# Mutating a minibinder against FlaF

The target is the flagellar protein FlaF from Alphaproteobacteria.

Target sequence: MAQKDPISVIASSAGDDAFALTEAAVALSRALATADKPALAAALEGNFQLWVGIRTLVSRSDNPLPQDVKDNLIRLSQYTAQKTFELHDGVDEDTVESLINTNLQIAEGLLEGQAKLT

Starting binder: LSRMTRTLIRIYRLLRRIYRFLVARQRDPDIDRDQARRDRRIIRRLEKLLPEMAEFIPEQIAREQ

Backbone model:
Amino acid sequence: MAQKDPISVIASSAGDDAFALTEAAVALSRALATADKPALAAALEGNFQLWVGIRTLVSRSDNPLPQDVKDNLIRLSQYTAQKTFELHDGVDEDTVESLINTNLQIAEGLLEGQAKLT
Amino acid sequence: LSRMTRTLIRIYRLLRRIYRFLVARQRDPDIDRDQARRDRRIIRRLEKLLPEMAEFIPEQIAREQ
């Protein structure tokens, strides 16, 4: 489906990247608020794929982000993957909330801290 | 407020912040044409999404700014 265009590298456009992260958080939060299990599974998969993409882009040797920022994003992608797989054994609202908050923290940082992330 | 409601309010405020940022950037006379087009697509998506999200948060918050 065309709704999932490739995510720009984190350093390409703060607006595009902040929106993608926040949109994934919207999908998670809506699914949790409505107790819609199929929607939650789709949102978890979408968020997982977003973070796999982020990890891939920041892992490239030619990515210009500072190394401490790259390391942090790689750690968060690993955290996101681990928590997504844990949810296969049963929905835990605290874990879904943690995934939401991770996305929002990075999105906020991108908007405020084009300087803060560097 | 419940934790879920606080989270939805945070999301709504962030979506509005992204919206204002992109709308303001449309007025930049030096904006790249391709960037302006990408921003307008996101603006249109936000104009649909923001009212939908507003239904799930306190009305006082939805009317902010």

All structures and changes in binding here come from prediction, not measurement.

## Mutant 1

What happens when the starting binder, our first incumbent, takes L to F at position 8 and L to I at position 14?

Prediction: The modelled interaction gets much weaker, so both mutations are dropped. In the binder's first helix, F8 loses a faint contact with target S29. I14 still meets target T22, L104 and E108, but binder I11 slips off target A25, suggesting disturbed packing nearby.

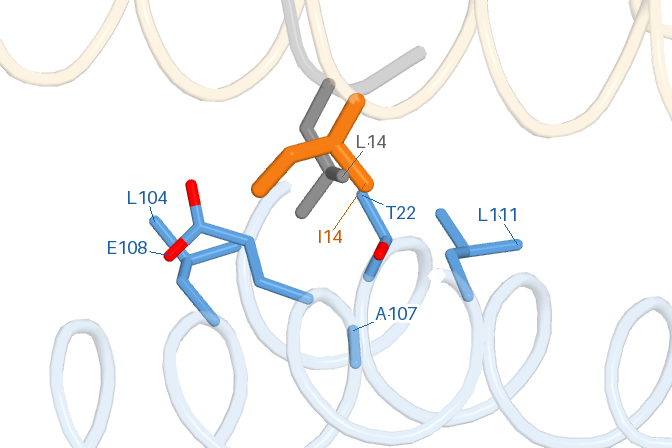
L to I at position 14, old side chain gray and new orange, with target T22, L104 and E108 in blue. Here and below, any dashes link polar atoms that lie close in one sampled model; the description keeps to bonds found in a majority of the models.

## Mutant 2

What about I to T at position 11 with I to M at position 42?

Prediction: This scores far below the incumbent. The smaller, polar T11 keeps target L104 but loses A25, while M42, in the second helix, trades target D16 for I10. The binder shifts, perhaps for want of a hydrophobic anchor.

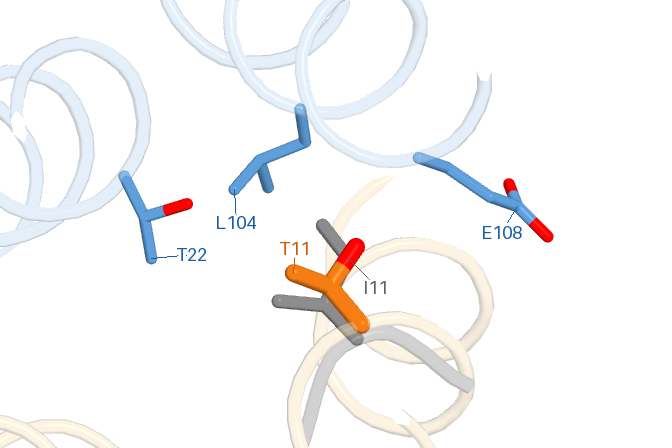
I to T at position 11 near target T22 and L104, old binder overlaid on the new pose.

## Mutant 3

How do R to Y at position 10 and R to K at position 17 fare?

Prediction: They are computed to be very unfavorable. Y10 replaces a salt bridge to target E108 with a hydrogen bond and loses N101. K17 pairs with target E108 and E112 but leaves L111, so retaining charge does not retain every contact.

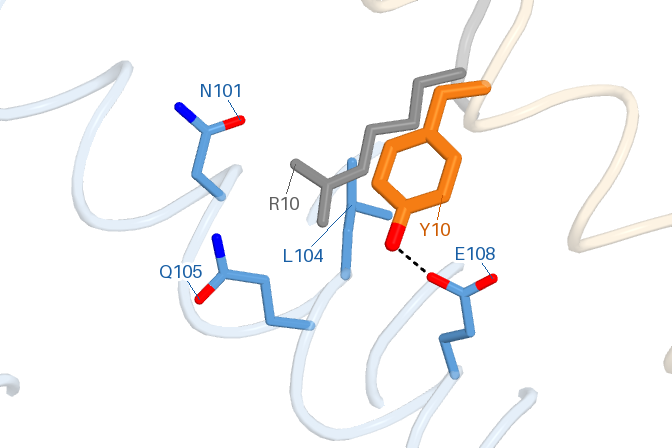
R to Y at position 10, with target N101, L104 and E108.

## Mutant 4

What follows from R to L at position 10 and M to A at position 53?

Prediction: The mutant is inferior by the score. Leucine cannot make arginine's polar bonds to target N101 and E108, and also leaves L104. The short A53 no longer reaches target V26. Either loss could matter.

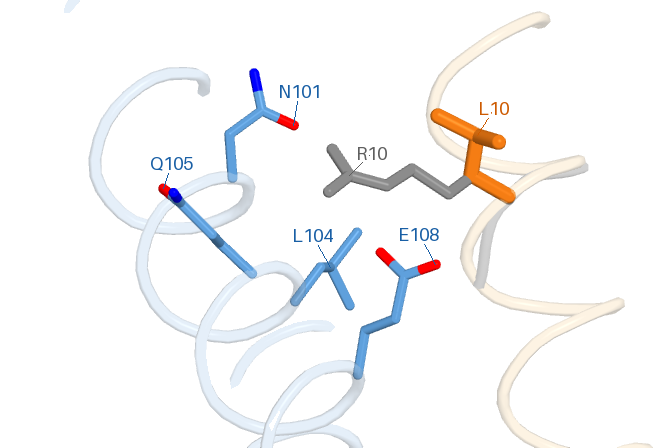
R to L at position 10, beside target N101, L104 and E108.

## Mutant 5

Where do L to M at position 14 and R to Y at position 45 lead?

Prediction: The modelled interaction weakens greatly. M14 keeps leucine's partners and adds target A107. Y45 stays against target F19 but, being neutral, forfeits the salt bridge to E23. Binder R10 and E52 lose their salt bridges too.

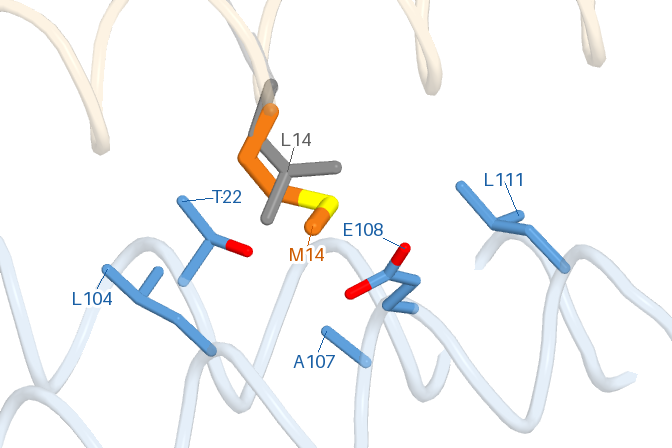
L to M at position 14, among target T22, L104, A107 and E108.

## Mutant 6

What if R to Y at position 45 comes with M to H at position 4?

Prediction: The pair is predicted to be very damaging. The bridge to target E23 disappears again. Binder M4 lay against target L32 and A33, whereas the more polar histidine reaches only A33.

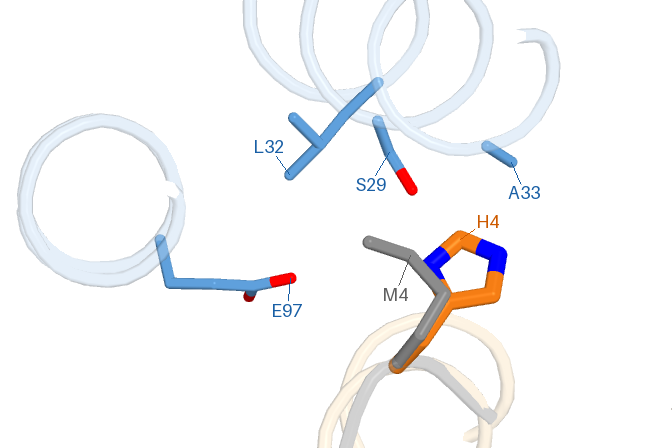
M to H at position 4, near target L32 and A33.

## Mutant 7

What do you expect from R to K at position 3 and L to R at position 22?

Prediction: The mutant scores far below the incumbent. K3 forms salt bridges with target D94 and E97. R22, replacing a leucine that grazed target G15, bonds to that backbone and to D16. Binder T7 and F21 lose some packing, but the contacts do not readily explain so large a drop.

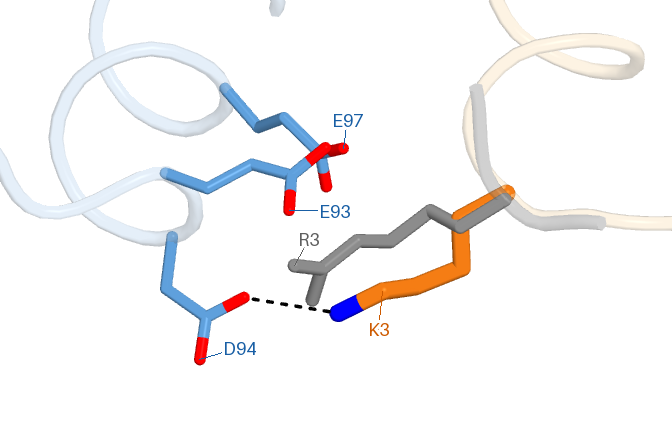
R to K at position 3, with target D94 and E97.

## Mutant 8

How does the binder respond to M to E at position 4 and L to N at position 14?

Prediction: Its modelled interaction gets much weaker. E4 abandons target L32 and A33, and N14 only brushes target T22, L104 and E108. Both sites probably prefer hydrophobic side chains, since polar groups are costly to remove from water.

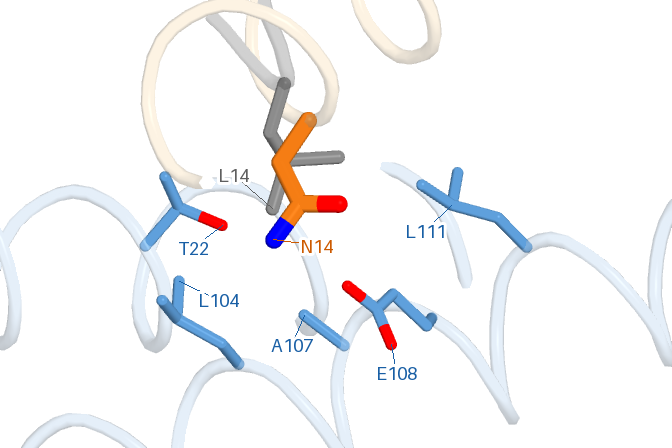
L to N at position 14, facing target T22, L104 and E108.

## Mutant 9

And M to Y at position 4 with R to I at position 45?

Prediction: This is far inferior by the score. Y4 keeps target A33 but loses L32, hinting that a ring fits poorly here. I45 gives up the bridge to target E23 and most contact with F19.

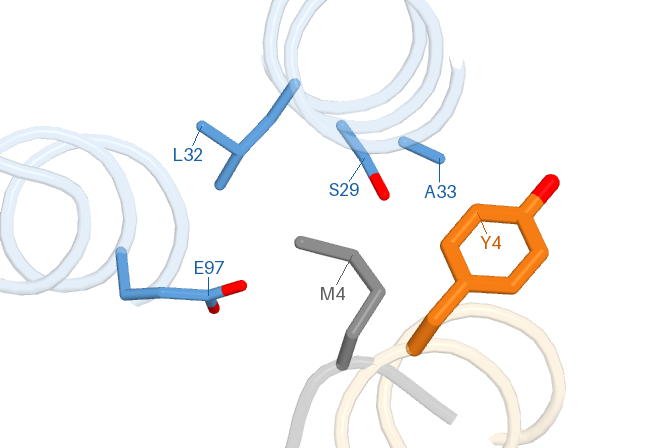
M to Y at position 4, beside target L32 and A33.

## Mutant 10

What comes of D to P at position 32 and D to N at position 39?

Prediction: The pair is predicted to be advantageous, and this mutant becomes the incumbent. Binder D39 sat near the similarly negative target D16, and neutral asparagine plausibly relieves the repulsion. Loop position 32 makes no lasting target contact before or after, though proline could contribute by stiffening the loop.

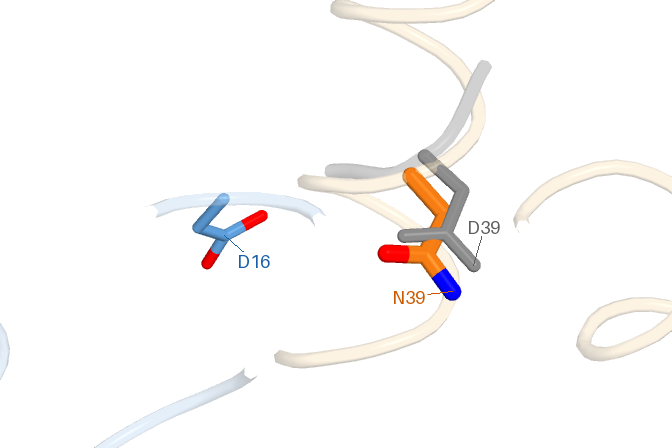
D to N at position 39, next to target D16.

## Mutant 11

How do R to G at position 10 and I to E at position 18 compare with the incumbent?

Prediction: They score far below it. Glycine loses all of arginine's contacts. Binder I18 rested on target A18 and F19, a hydrophobic patch presumably unsuited to charge. E18 instead meets target S8 and I10 in a different pose.

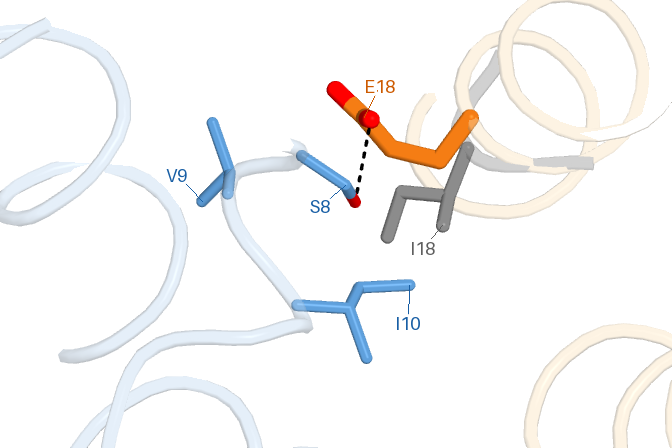
I to E at position 18 near target S8 and I10, old binder overlaid on the new pose.

## Mutant 12

What is the effect of R to M at position 3 and R to A at position 45?

Prediction: It is computed to be strongly unfavorable. M3 still touches target E97 but cannot pair with D94, while A45 loses target F19 and E23. Removing two bridges to this acidic surface is a likely cause.

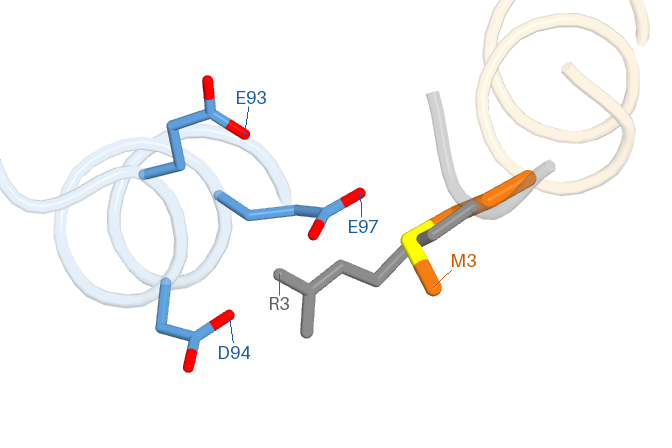
R to M at position 3, near target D94 and E97.

## Mutant 13

What about R to M at position 10 with F to M at position 21?

Prediction: The mutant is much inferior by the score. M21 preserves the ring's contacts with target G15 and L111. M10 keeps target L104 but loses N101 and E108, again suggesting that arginine's polar tip matters.

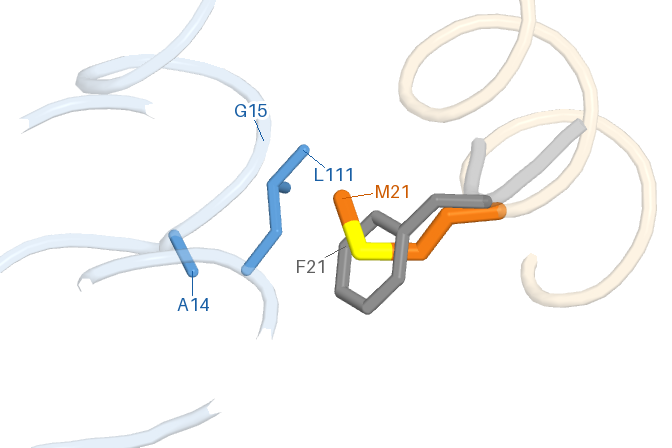
F to M at position 21, with target G15 and L111.

## Mutant 14

What happens with I to K at position 18 and R to E at position 45?

Prediction: The modelled interaction becomes far weaker. The pose changes, and K18 leaves target A18 and F19 to skim Q114. E45 puts a negative charge where arginine paired with target E23, probably adding to the cost.

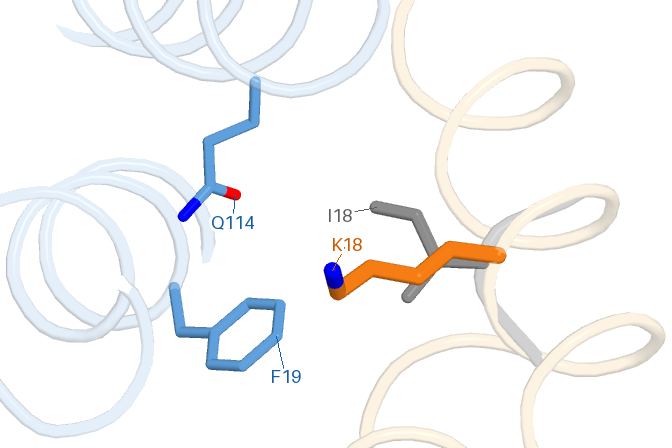
I to K at position 18 with target F19 and Q114, old binder overlaid on the new pose.

## Mutant 15

Where would you place D to E at position 34 with I to A at position 42?

Prediction: The pair is predicted to be tolerated, scoring about level, and the incumbent stays. Position 34 remains off the interface. A42 loses target D16 but still touches F19, so isoleucine's bulk seems dispensable.

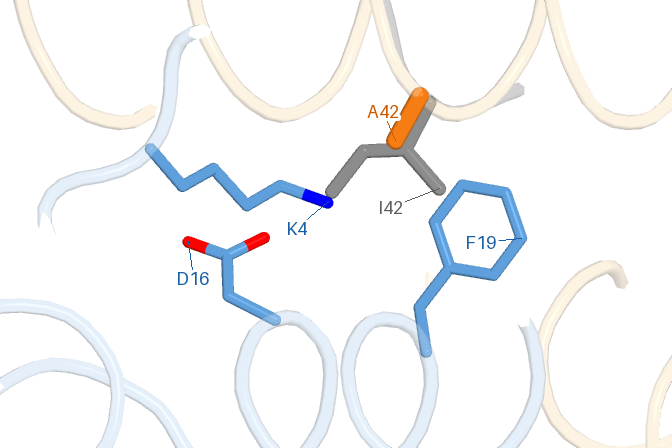
I to A at position 42, beside target D16 and F19.

## Mutant 16

How do L to M at position 14 and F to P at position 21 turn out?

Prediction: They are computed to be roughly neutral and are not kept. In a different pose, M14 trades target T22 and L104 for L111 and E112. P21, a potential helix breaker, leaves target G15 and L111. The contacts do not explain the even result.

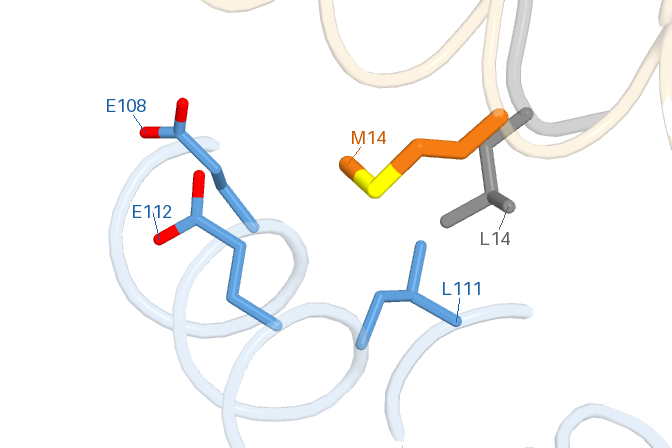
L to M at position 14 near target E108, L111 and E112, old binder overlaid on the new pose.

## Mutant 17

What results from M to I at position 4 and D to G at position 30?

Prediction: This mutant scores above the incumbent and replaces it. The incumbent's M4 touched only target L32, whereas I4 meets S29, L32 and A33. Binder T7, L8 and I18 also gain contacts. The compact, branched side chain appears to fit better, although G30, in a loop without target contact, may share the credit.

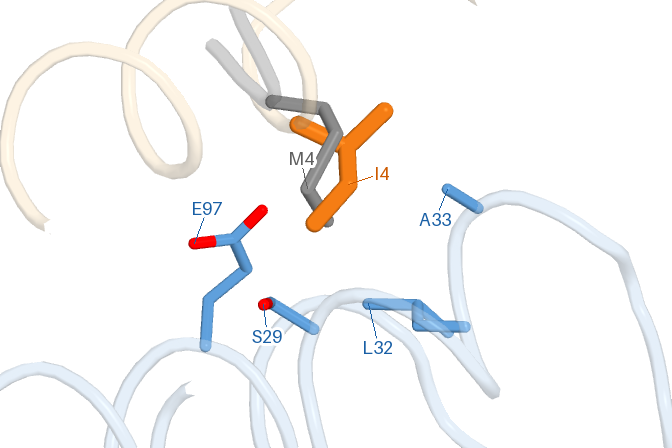
M to I at position 4, among target S29, L32 and A33.

## Mutant 18

What do I to F at position 11 and L to I at position 14 do?

Prediction: They are predicted to be highly damaging. The binder shifts: F11 leaves target A25 and L104 for T22, A107, E108 and L111, and I14 disengages. The ring may be too large for the original site.

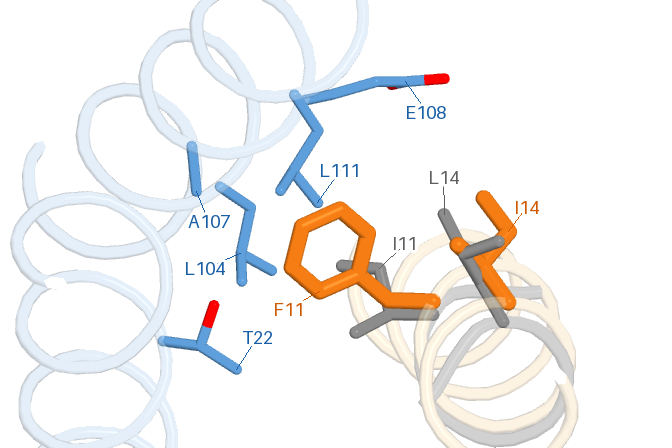
I to F at position 11 and L to I at position 14 with target T22, L104 and E108, old binder overlaid on the new pose.

## What FlaF wants from a binder

The best design is mutant 17, which scores far above the start and carries I4, G30, P32 and N39.

Final binder: LSRITRTLIRIYRLLRRIYRFLVARQRDPGIPRDQARRNRRIIRRLEKLLPEMAEFIPEQIAREQ

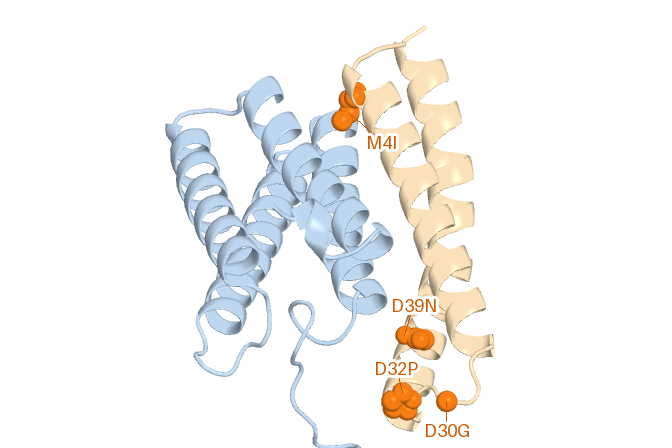
The final complex, target pale blue and binder pale orange, with mutated side chains as orange spheres.

Because mutations come in pairs, lessons about single positions are inferences. The predictions favor an aliphatic stripe along the binder's first helix: I4 against target L32 and A33, I11 against A25 and L104, L14 against T22 and L104, and I18 against A18 and F19.

Around that stripe, they favor arginines at binder positions 3, 10, 17 and 45, facing target D94, E108, E112 and E23 respectively. Position 39, near target D16, appears better neutral than acidic, and position 42 can be small. They argue against rings at positions 4 and 11, polar or charged residues within the stripe, and replacing those arginines.